Swap by swap: a nanobody on a bacterial response regulator

The target is a response regulator from Pseudomonadota: MARKHILIVDDSPTDVQALTDQLGQIGDFEISVATDGEEGVKKANDLLPDLILMDIVMPGMNGFRATREITRTEKTAHIPVLIVTTKEQMSDNIWAIRQGACGFLNKPVDLQELKPLVEEALA
The starting nanobody, the first parent: QVQLQESGGGSVQAGGSLRLSCVASGSTGRLILMDWYRQAPGKQRELVAGILNDGDTVYGDFVKGRFTISRDNAKNTVYLQMDSLKPEDTAVYYCAAKYQKESGLVNSYWGHGTQVTVSS

Co-folded model of the target and the binder:
Amino acid sequence: MARKHILIVDDSPTDVQALTDQLGQIGDFEISVATDGEEGVKKANDLLPDLILMDIVMPGMNGFRATREITRTEKTAHIPVLIVTTKEQMSDNIWAIRQGACGFLNKPVDLQELKPLVEEALA
Amino acid sequence: QVQLQESGGGSVQAGGSLRLSCVASGSTGRLILMDWYRQAPGKQRELVAGILNDGDTVYGDFVKGRFTISRDNAKNTVYLQMDSLKPEDTAVYYCAAKYQKESGLVNSYWGHGTQVTVSS
């Protein structure tokens, strides 16, 4: 079976490490990282990952705009985007869903919530 | 499987009113929100109004108090009351619904659209 590829778009090294560790508990994934929305969009196009975990608040292009660009570009529109954000940003979760995201998680990320989302998104 | 059926579109003179309806049939999880979008020829689709499962509403800037979204929980129906219509409101109006599955994933469903035409 081909190894699935997950792109993490997040400017926090601590959050990236936490997500990477939790993903390792779910399966054997190839992980790529982007530290802002512009890099996230570029890597989505260049690498065509199977799943994207997208932070909302980042320097430069924010996660909303990055999500919109990915989901409305023909080459990348098929890639599921899960939003990973804080509780204080619940209205942002709804807006991201309106931009084309297919789910959201609150930081700190709970493995029990992450696992079924990742597994179904990659299915 | 969820299906969305819009109705209530048609032609009206400027200053007039229309009431759009969207009925959701079927079920595939927990309804999170229902929205109305519109798209005029040569323009991008834009949010007109939305209503969350808890009743919170949002409106596009161009609405300026002329439209009201509401929901009938018993009928799985949302309505868009459009008053003081302008020729600029001429568009195909689409209903959208988003449902959250048990896994947490959100699926989107769209209606086929209903035409609204406003004559000057």
Every structure and every binding outcome below comes from computation, and none has been measured in the laboratory.

Q: Gly104 sits in CDR3 of the binder, in loose contact with the target's Cys102, Gly103 and Leu117. What happens with p.Gly104Leu?

A: The mutant ranks far lower than the parent, which stays in place. The model no longer settles on a trustworthy placement for the complex, so there are no new contacts to read. A likely reason is size: glycine has no side chain, and leucine brings a bulky one into a spot close to the target.

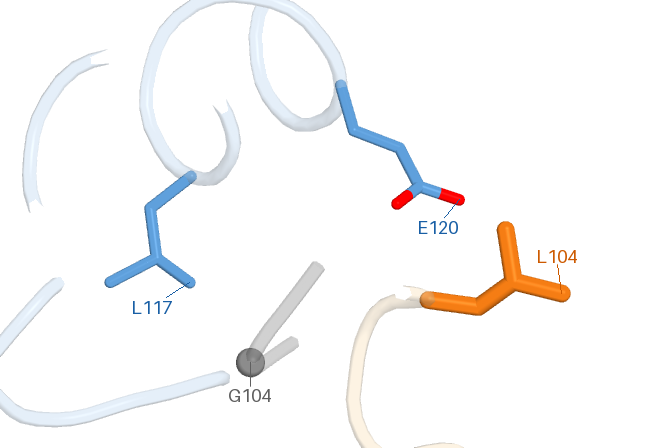
Close-up of p.Gly104Leu laid onto the earlier design's pose, with the old side chain in gray, the new one in orange and the target's Leu117 and Glu120 in blue. Throughout, dashed lines are the polar contacts of just the one model drawn; the text follows the consensus of the predictions, so the two can differ.

Q: Next come two swaps together, p.Ile32Asp + p.Val58Ala. Ile32, in CDR1, lies near the target's Ile94, and Val58, in CDR2, lies near the target's Arg98, both only lightly in contact. How does the pair fare?

A: It scores far below the parent, again without a dependable pose, and the parent is kept. Asp32 would put a negative charge beside the greasy Ile94, which may be part of the trouble, but the pair was tried only together, so neither swap can be blamed alone.

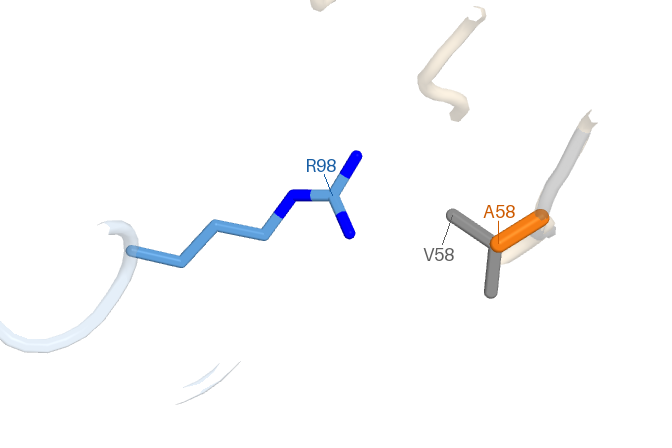
Close-up of p.Val58Ala laid onto the earlier design's pose, with the target's Arg98.

Q: Leu33, in CDR1, lies against the target's Arg98. What does trimming it with p.Leu33Ala do?

A: This is a predicted gain, and the mutant becomes the new parent. Ala33 itself only grazes the target's Ile94. Nearby, though, the binder's Ile32 now rests on Ile94 and its Leu52 on Ser91, while Val106 loses its packing against Cys102. Perhaps the smaller side chain leaves room for its neighbours to settle closer.

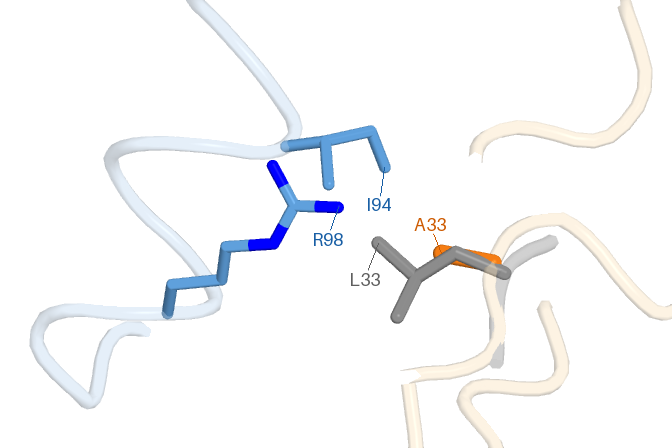
Close-up of p.Leu33Ala with the target's Ile94 and Arg98.

Q: Leu105, in CDR3, nestles among the target's Cys102, Leu117, Glu120 and Ala121. Can an aromatic ring take its place, as in p.Leu105Tyr?

A: Here the mutant is expected to be a weaker binder, and the parent stays. Tyr105 reaches the same target residues that leucine did, and Val106 packs on Cys102 again. What disappears is the contact of Ile32 with Ile94 and of Leu52 with Ser91. Those losses may account for the drop, though the contacts at position 105 itself don't explain it.

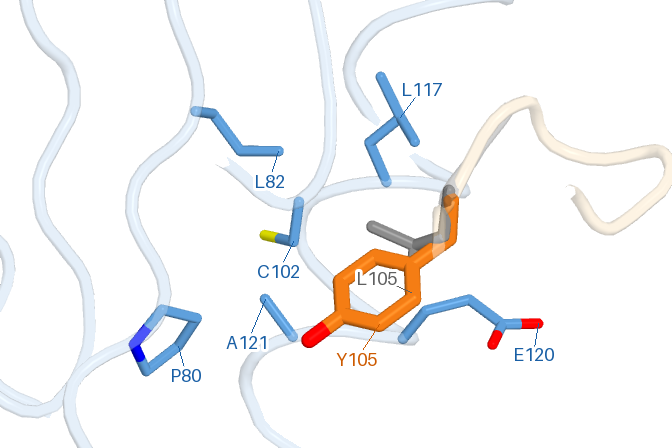
Close-up of p.Leu105Tyr with target residues including Cys102, Leu117, Glu120 and Ala121.

Q: Ile32, in CDR1, now packs against the target's Ile94. Does p.Ile32Leu, a swap between two greasy side chains of equal size, change anything?

A: It does: the mutant ranks higher and is carried forward as the parent. Leu32 keeps Ile94 and adds the target's Phe104. The likely benefit is that the differently shaped leucine buries more nonpolar surface against these two hydrophobic residues.

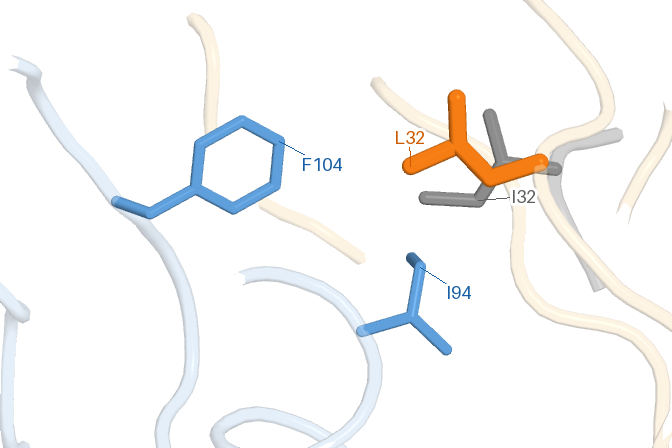
Close-up of p.Ile32Leu with the target's Ile94 and Phe104.

Q: Three swaps arrive at once: p.Leu52Ser + p.Ser103Thr + p.Leu105Tyr. In the parent, Leu52 (CDR2) packs on the target's Ser91 and Ile94. Ser103 (CDR3) packs on Pro116 and Glu120 and hydrogen-bonds to Glu120, while Leu105 (CDR3) sits among Cys102, Leu117, Glu120 and Ala121. What does the trio do?

A: Together they score above the parent and replace it. Ser52 only skims Ile94 and Arg98, Thr103 keeps Pro116 and the hydrogen bond to Glu120, and Tyr105 covers the same residues as leucine did. Asp35 and Val58 now pack on the target's Arg98, and Lys101 on Glu120. In exchange, Leu32 loses Ile94, Leu47 loses Arg98 and Val106 loses Phe104. The fuller cover of charged Arg98 may help, but the gain belongs to the set, and no single swap can claim it.

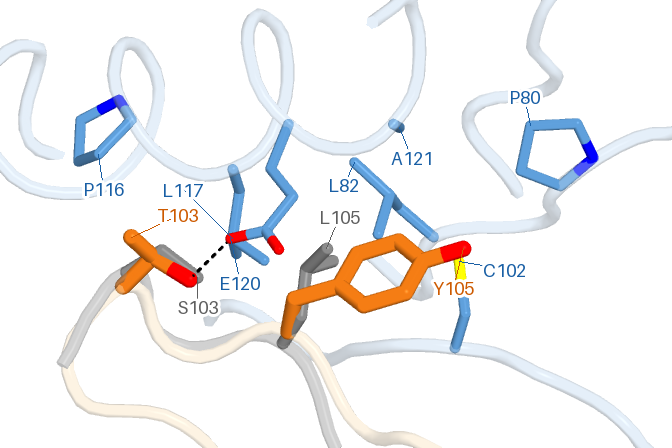
Close-up of p.Ser103Thr and p.Leu105Tyr with target residues including Pro116, Leu117 and Glu120.

Q: Ala33 now lightly touches the target's Ile94 and Arg98. Would a larger greasy side chain, p.Ala33Ile, make better use of the spot?

A: The prediction says no: the mutant ranks lower, and the parent remains. Yet Ile33 packs on Ile94, Ile97 and Arg98, more contact than alanine makes. Touching more of the target is evidently not enough here, and the added bulk may strain its surroundings.

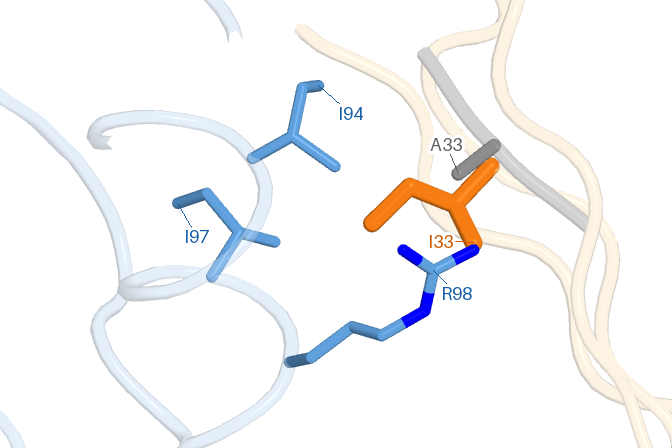
Close-up of p.Ala33Ile with the target's Ile94, Ile97 and Arg98.

Q: What if two earlier residues return, as p.Ala33Leu + p.Tyr105Leu? Ala33 grazes Ile94 and Arg98 of the target, and Tyr105 packs on Cys102, Leu117, Glu120 and Ala121.

A: A predicted loss follows, and the parent holds. Leu33 packs on Arg98, Leu105 meets the same residues as the tyrosine, and Thr103 gains packing on Glu120. Extra bulk at position 33 is a plausible culprit, but the pairing leaves the share of each swap open.

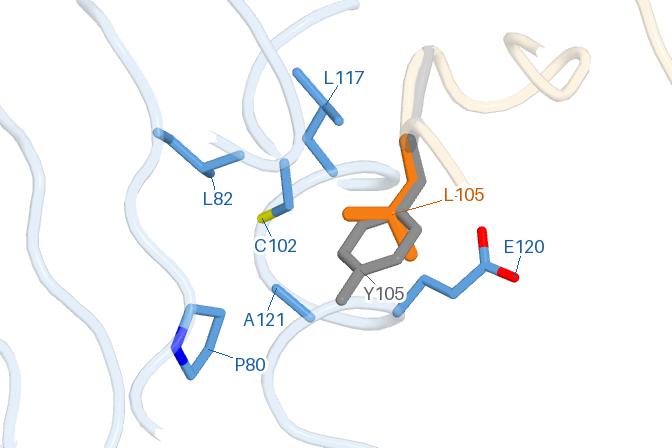
Close-up of p.Tyr105Leu with target residues including Cys102, Leu117, Glu120 and Ala121.

Q: Side by side in CDR3, Tyr105 packs on the target's Cys102, Leu117, Glu120 and Ala121, while Val106 packs on Ile97 and Cys102 and shares a backbone-to-backbone hydrogen bond with Cys102. How does p.Tyr105Arg + p.Val106Thr turn out?

A: It falls far below the parent, which stays, and no reliable pose emerges. The pair replaces an aromatic and a greasy side chain with a charged and a polar one, a poor match for a largely nonpolar patch. That is an inference about both swaps together.

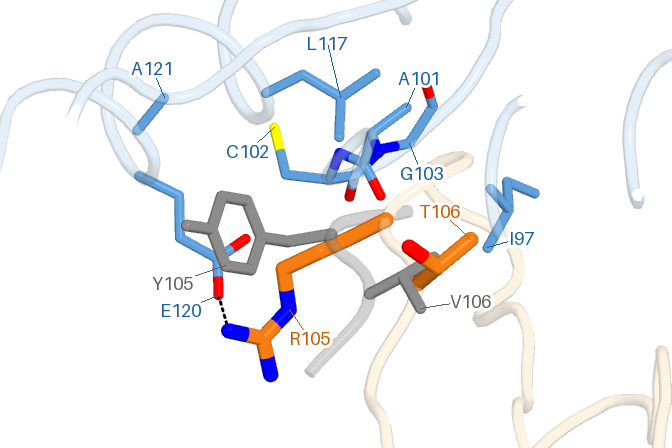
Close-up of p.Tyr105Arg and p.Val106Thr with target residues including Ile97, Cys102, Leu117 and Glu120.

Q: Ser52, in CDR2, brushes the target's Ile94 and Arg98, and Lys98, in CDR3, packs on Ile97. What comes of p.Ser52Asn + p.Lys98Arg?

A: The double mutant is expected to be a stronger binder and becomes the parent. Asn52 packs on Ile94 and hydrogen-bonds to Arg98, the binder's Arg98 still packs on Ile97, and Leu32 regains Ile94. The longer polar side chain at 52 probably contributes through its new hydrogen bond, though the two swaps were not separated.

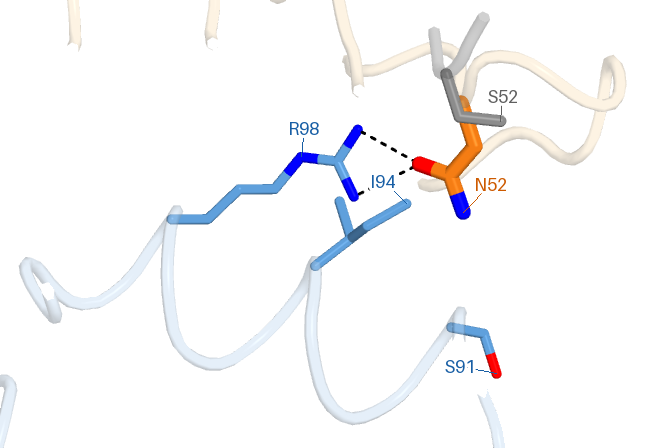
Close-up of p.Ser52Asn with the target's Ser91, Ile94 and Arg98.

Q: Now p.Gly50Ile + p.Ile51Phe + p.Thr103Asp. Gly50 and Ile51, in CDR2, lie lightly against the target's Arg98. Thr103, in CDR3, packs on Pro116 and hydrogen-bonds to Glu120. What is the result?

A: The parent stays, because this mutant ranks far lower and its pose can't be trusted. Asp103 would set one negative charge near another, Glu120, which could well repel it. Bulk at 50 and 51 may matter too, and the trio can't say which swap does the harm.

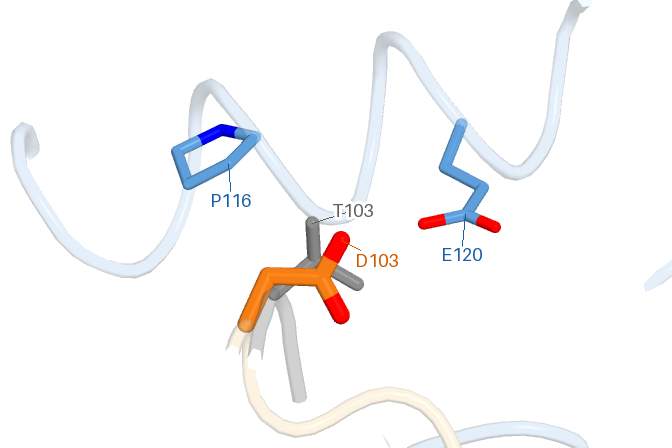
Close-up of p.Thr103Asp laid onto the earlier design's pose, with the target's Pro116 and Glu120.

Q: Val58, in CDR2, packs on the target's Trp95 and Arg98, and Gly104, in CDR3, sits loosely by Cys102, Gly103 and Leu117. What does p.Val58Glu + p.Gly104Asn change?

A: In rank, almost nothing: the mutant scores level with the parent, which is retained. Glu58 keeps Trp95 but not Arg98. Asn104 packs on Phe104 and Leu117, and both its backbone and its side chain hydrogen-bond to the backbone of Phe104. Meanwhile Thr103 loses its hydrogen bond to Glu120, and Val106 trades Cys102 for Phe104. Gains and losses may simply offset each other.

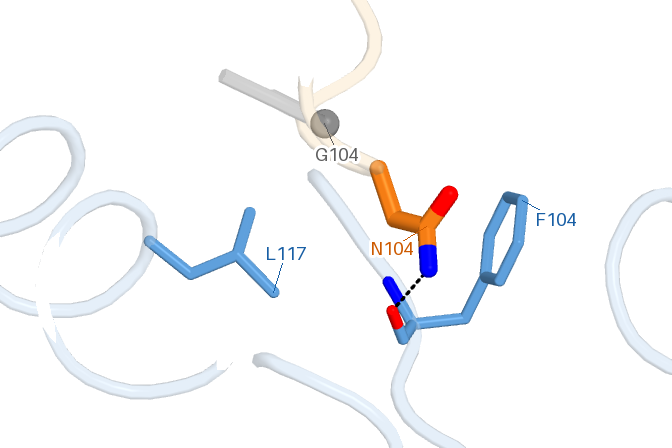
Close-up of p.Gly104Asn with the target's Phe104 and Leu117.

Q: Ile51, in CDR2, makes only slight contact with the target's Arg98. Does it matter if it turns polar, as in p.Ile51Asn?

A: Barely, if at all. The mutant ranks about even with the parent, which is kept, and Asn51 touches Arg98 as lightly as isoleucine did. A side chain with so little contact probably has little say in the predicted binding.

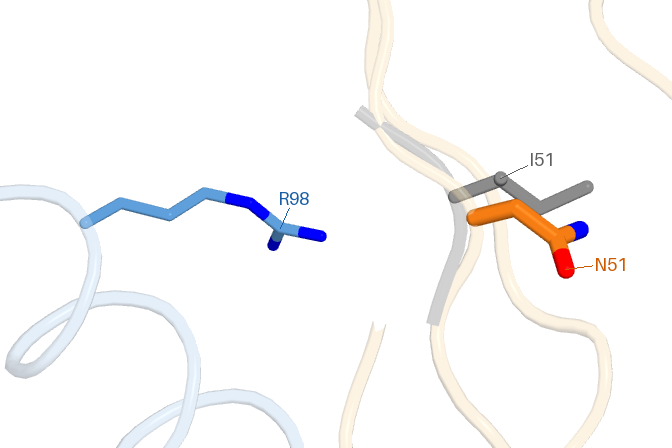
Close-up of p.Ile51Asn with the target's Arg98.

Q: Asp35, in CDR1, packs on the target's Arg98 and forms a salt bridge with it. What follows from p.Asp35Tyr?

A: A large predicted loss: the mutant ranks far lower, no convincing pose appears, and the parent stays. Tyrosine carries no negative charge to pair with the positive Arg98, and it is much bulkier than aspartate. Losing the salt bridge is the likeliest reason.

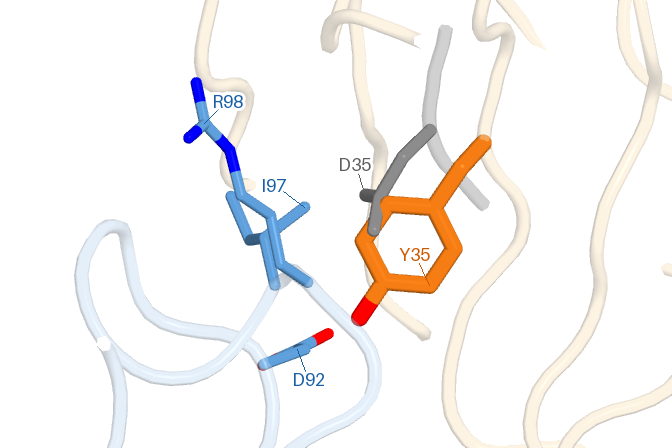
Close-up of p.Asp35Tyr with the target's Asp92, Ile97 and Arg98.

Q: Consider p.Arg30Tyr + p.Lys101Asp + p.Thr103Leu. Arg30 (CDR1) skims the target's Met90. Lys101 (CDR3) packs on Glu120 and forms a salt bridge with it, and Thr103 (CDR3) packs on Pro116 and hydrogen-bonds to Glu120. Where does this mutant land?

A: Far below the parent, which remains, and with no pose worth reading. Asp101 would face Glu120 with a like charge instead of an opposite one, and Leu103 can't offer a side-chain hydrogen bond. Both fit the outcome, but the swaps were not tested apart.

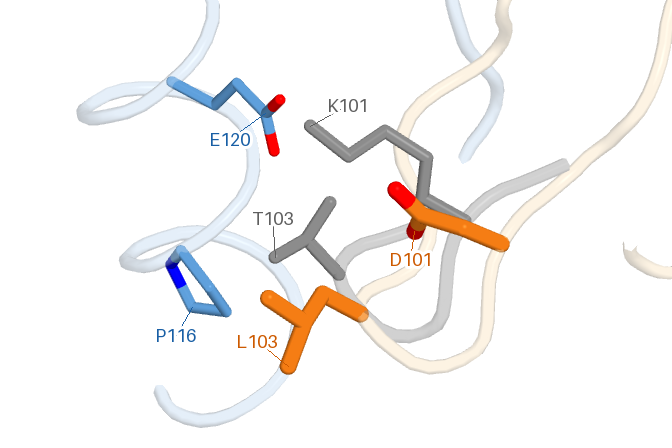
Close-up of p.Lys101Asp and p.Thr103Leu laid onto the earlier design's pose, with the target's Pro116 and Glu120.

Q: Gly50, in CDR2, lies lightly against the target's Arg98. How much can the smallest possible addition, p.Gly50Ala, matter?

A: A great deal, according to the model: the mutant scores far below the parent, which stays. Ala50 touches Arg98 just as lightly as glycine does, so the contacts offer no explanation.

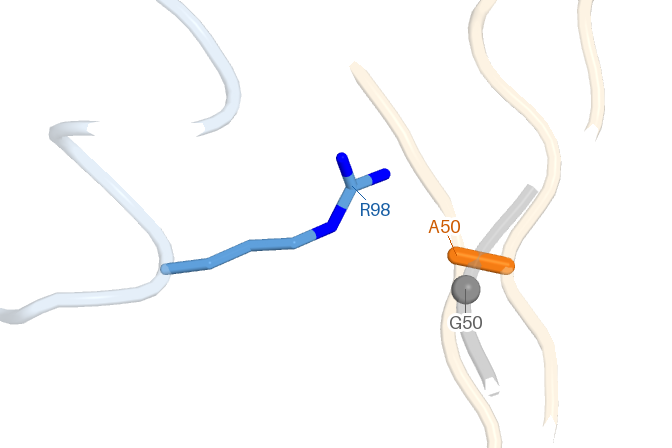
Close-up of p.Gly50Ala with the target's Arg98.

Q: Val58, in CDR2, packs on the target's Trp95 and Arg98. Does a slightly larger greasy side chain, p.Val58Ile, improve on it?

A: There is no clear change in rank, and the parent is kept. Ile58 holds Trp95 but gives up Arg98, while the binder's own Arg98 now packs on the target's Arg98. One contact seems to stand in for the other.

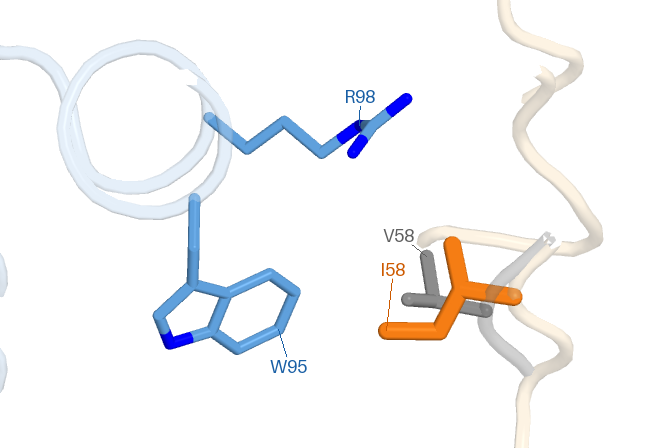
Close-up of p.Val58Ile with the target's Trp95 and Arg98.

The overall best is therefore the double mutant p.Ser52Asn + p.Lys98Arg, with the swaps it inherited, and it ranks far above the starting design: QVQLQESGGGSVQAGGSLRLSCVASGSTGRLLAMDWYRQAPGKQRELVAGINNDGDTVYGDFVKGRFTISRDNAKNTVYLQMDSLKPEDTAVYYCAARYQKETGYVNSYWGHGTQVTVSS

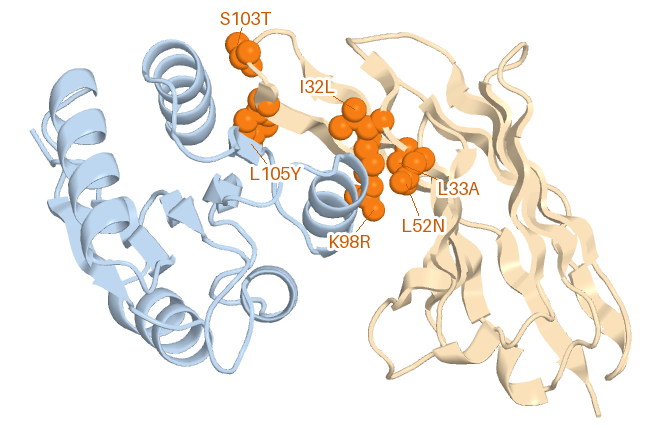
The whole final complex, with the target in pale blue, the binder in pale orange and the side chains that differ from the start as orange spheres.

What does this target want from a binder? The predictions favor matching its charges first. Asp35 answers the target's Arg98, and losing it alone is very costly. Lys101 answers Glu120, with Thr103 adding a hydrogen bond. Negative charge near Glu120 looks unwise, though it was tried only alongside other swaps.

Next come the greasy surfaces. Position 32 favors leucine, against Ile94 and Phe104. Position 105 sits in a mostly nonpolar pocket, where tyrosine belongs to the best design, yet it ranked lower when first tried alone, so its value seems to depend on its surroundings. Val106 packs on Ile97 and Cys102 and is best left greasy, on the evidence of one paired swap. Position 52 seems to suit asparagine, which reaches both Ile94 and Arg98, although it arrived together with arginine at 98.

Finally, some places want little or nothing. Position 33 favors alanine over larger greasy residues, even when those make more contact. Gly50 should stay glycine, for reasons the contacts don't show. Gly104 does not accept leucine, while asparagine is tolerated there in a pair. Positions 51 and 58 are more forgiving: asparagine at 51 and isoleucine at 58 each leave the ranking about where it was.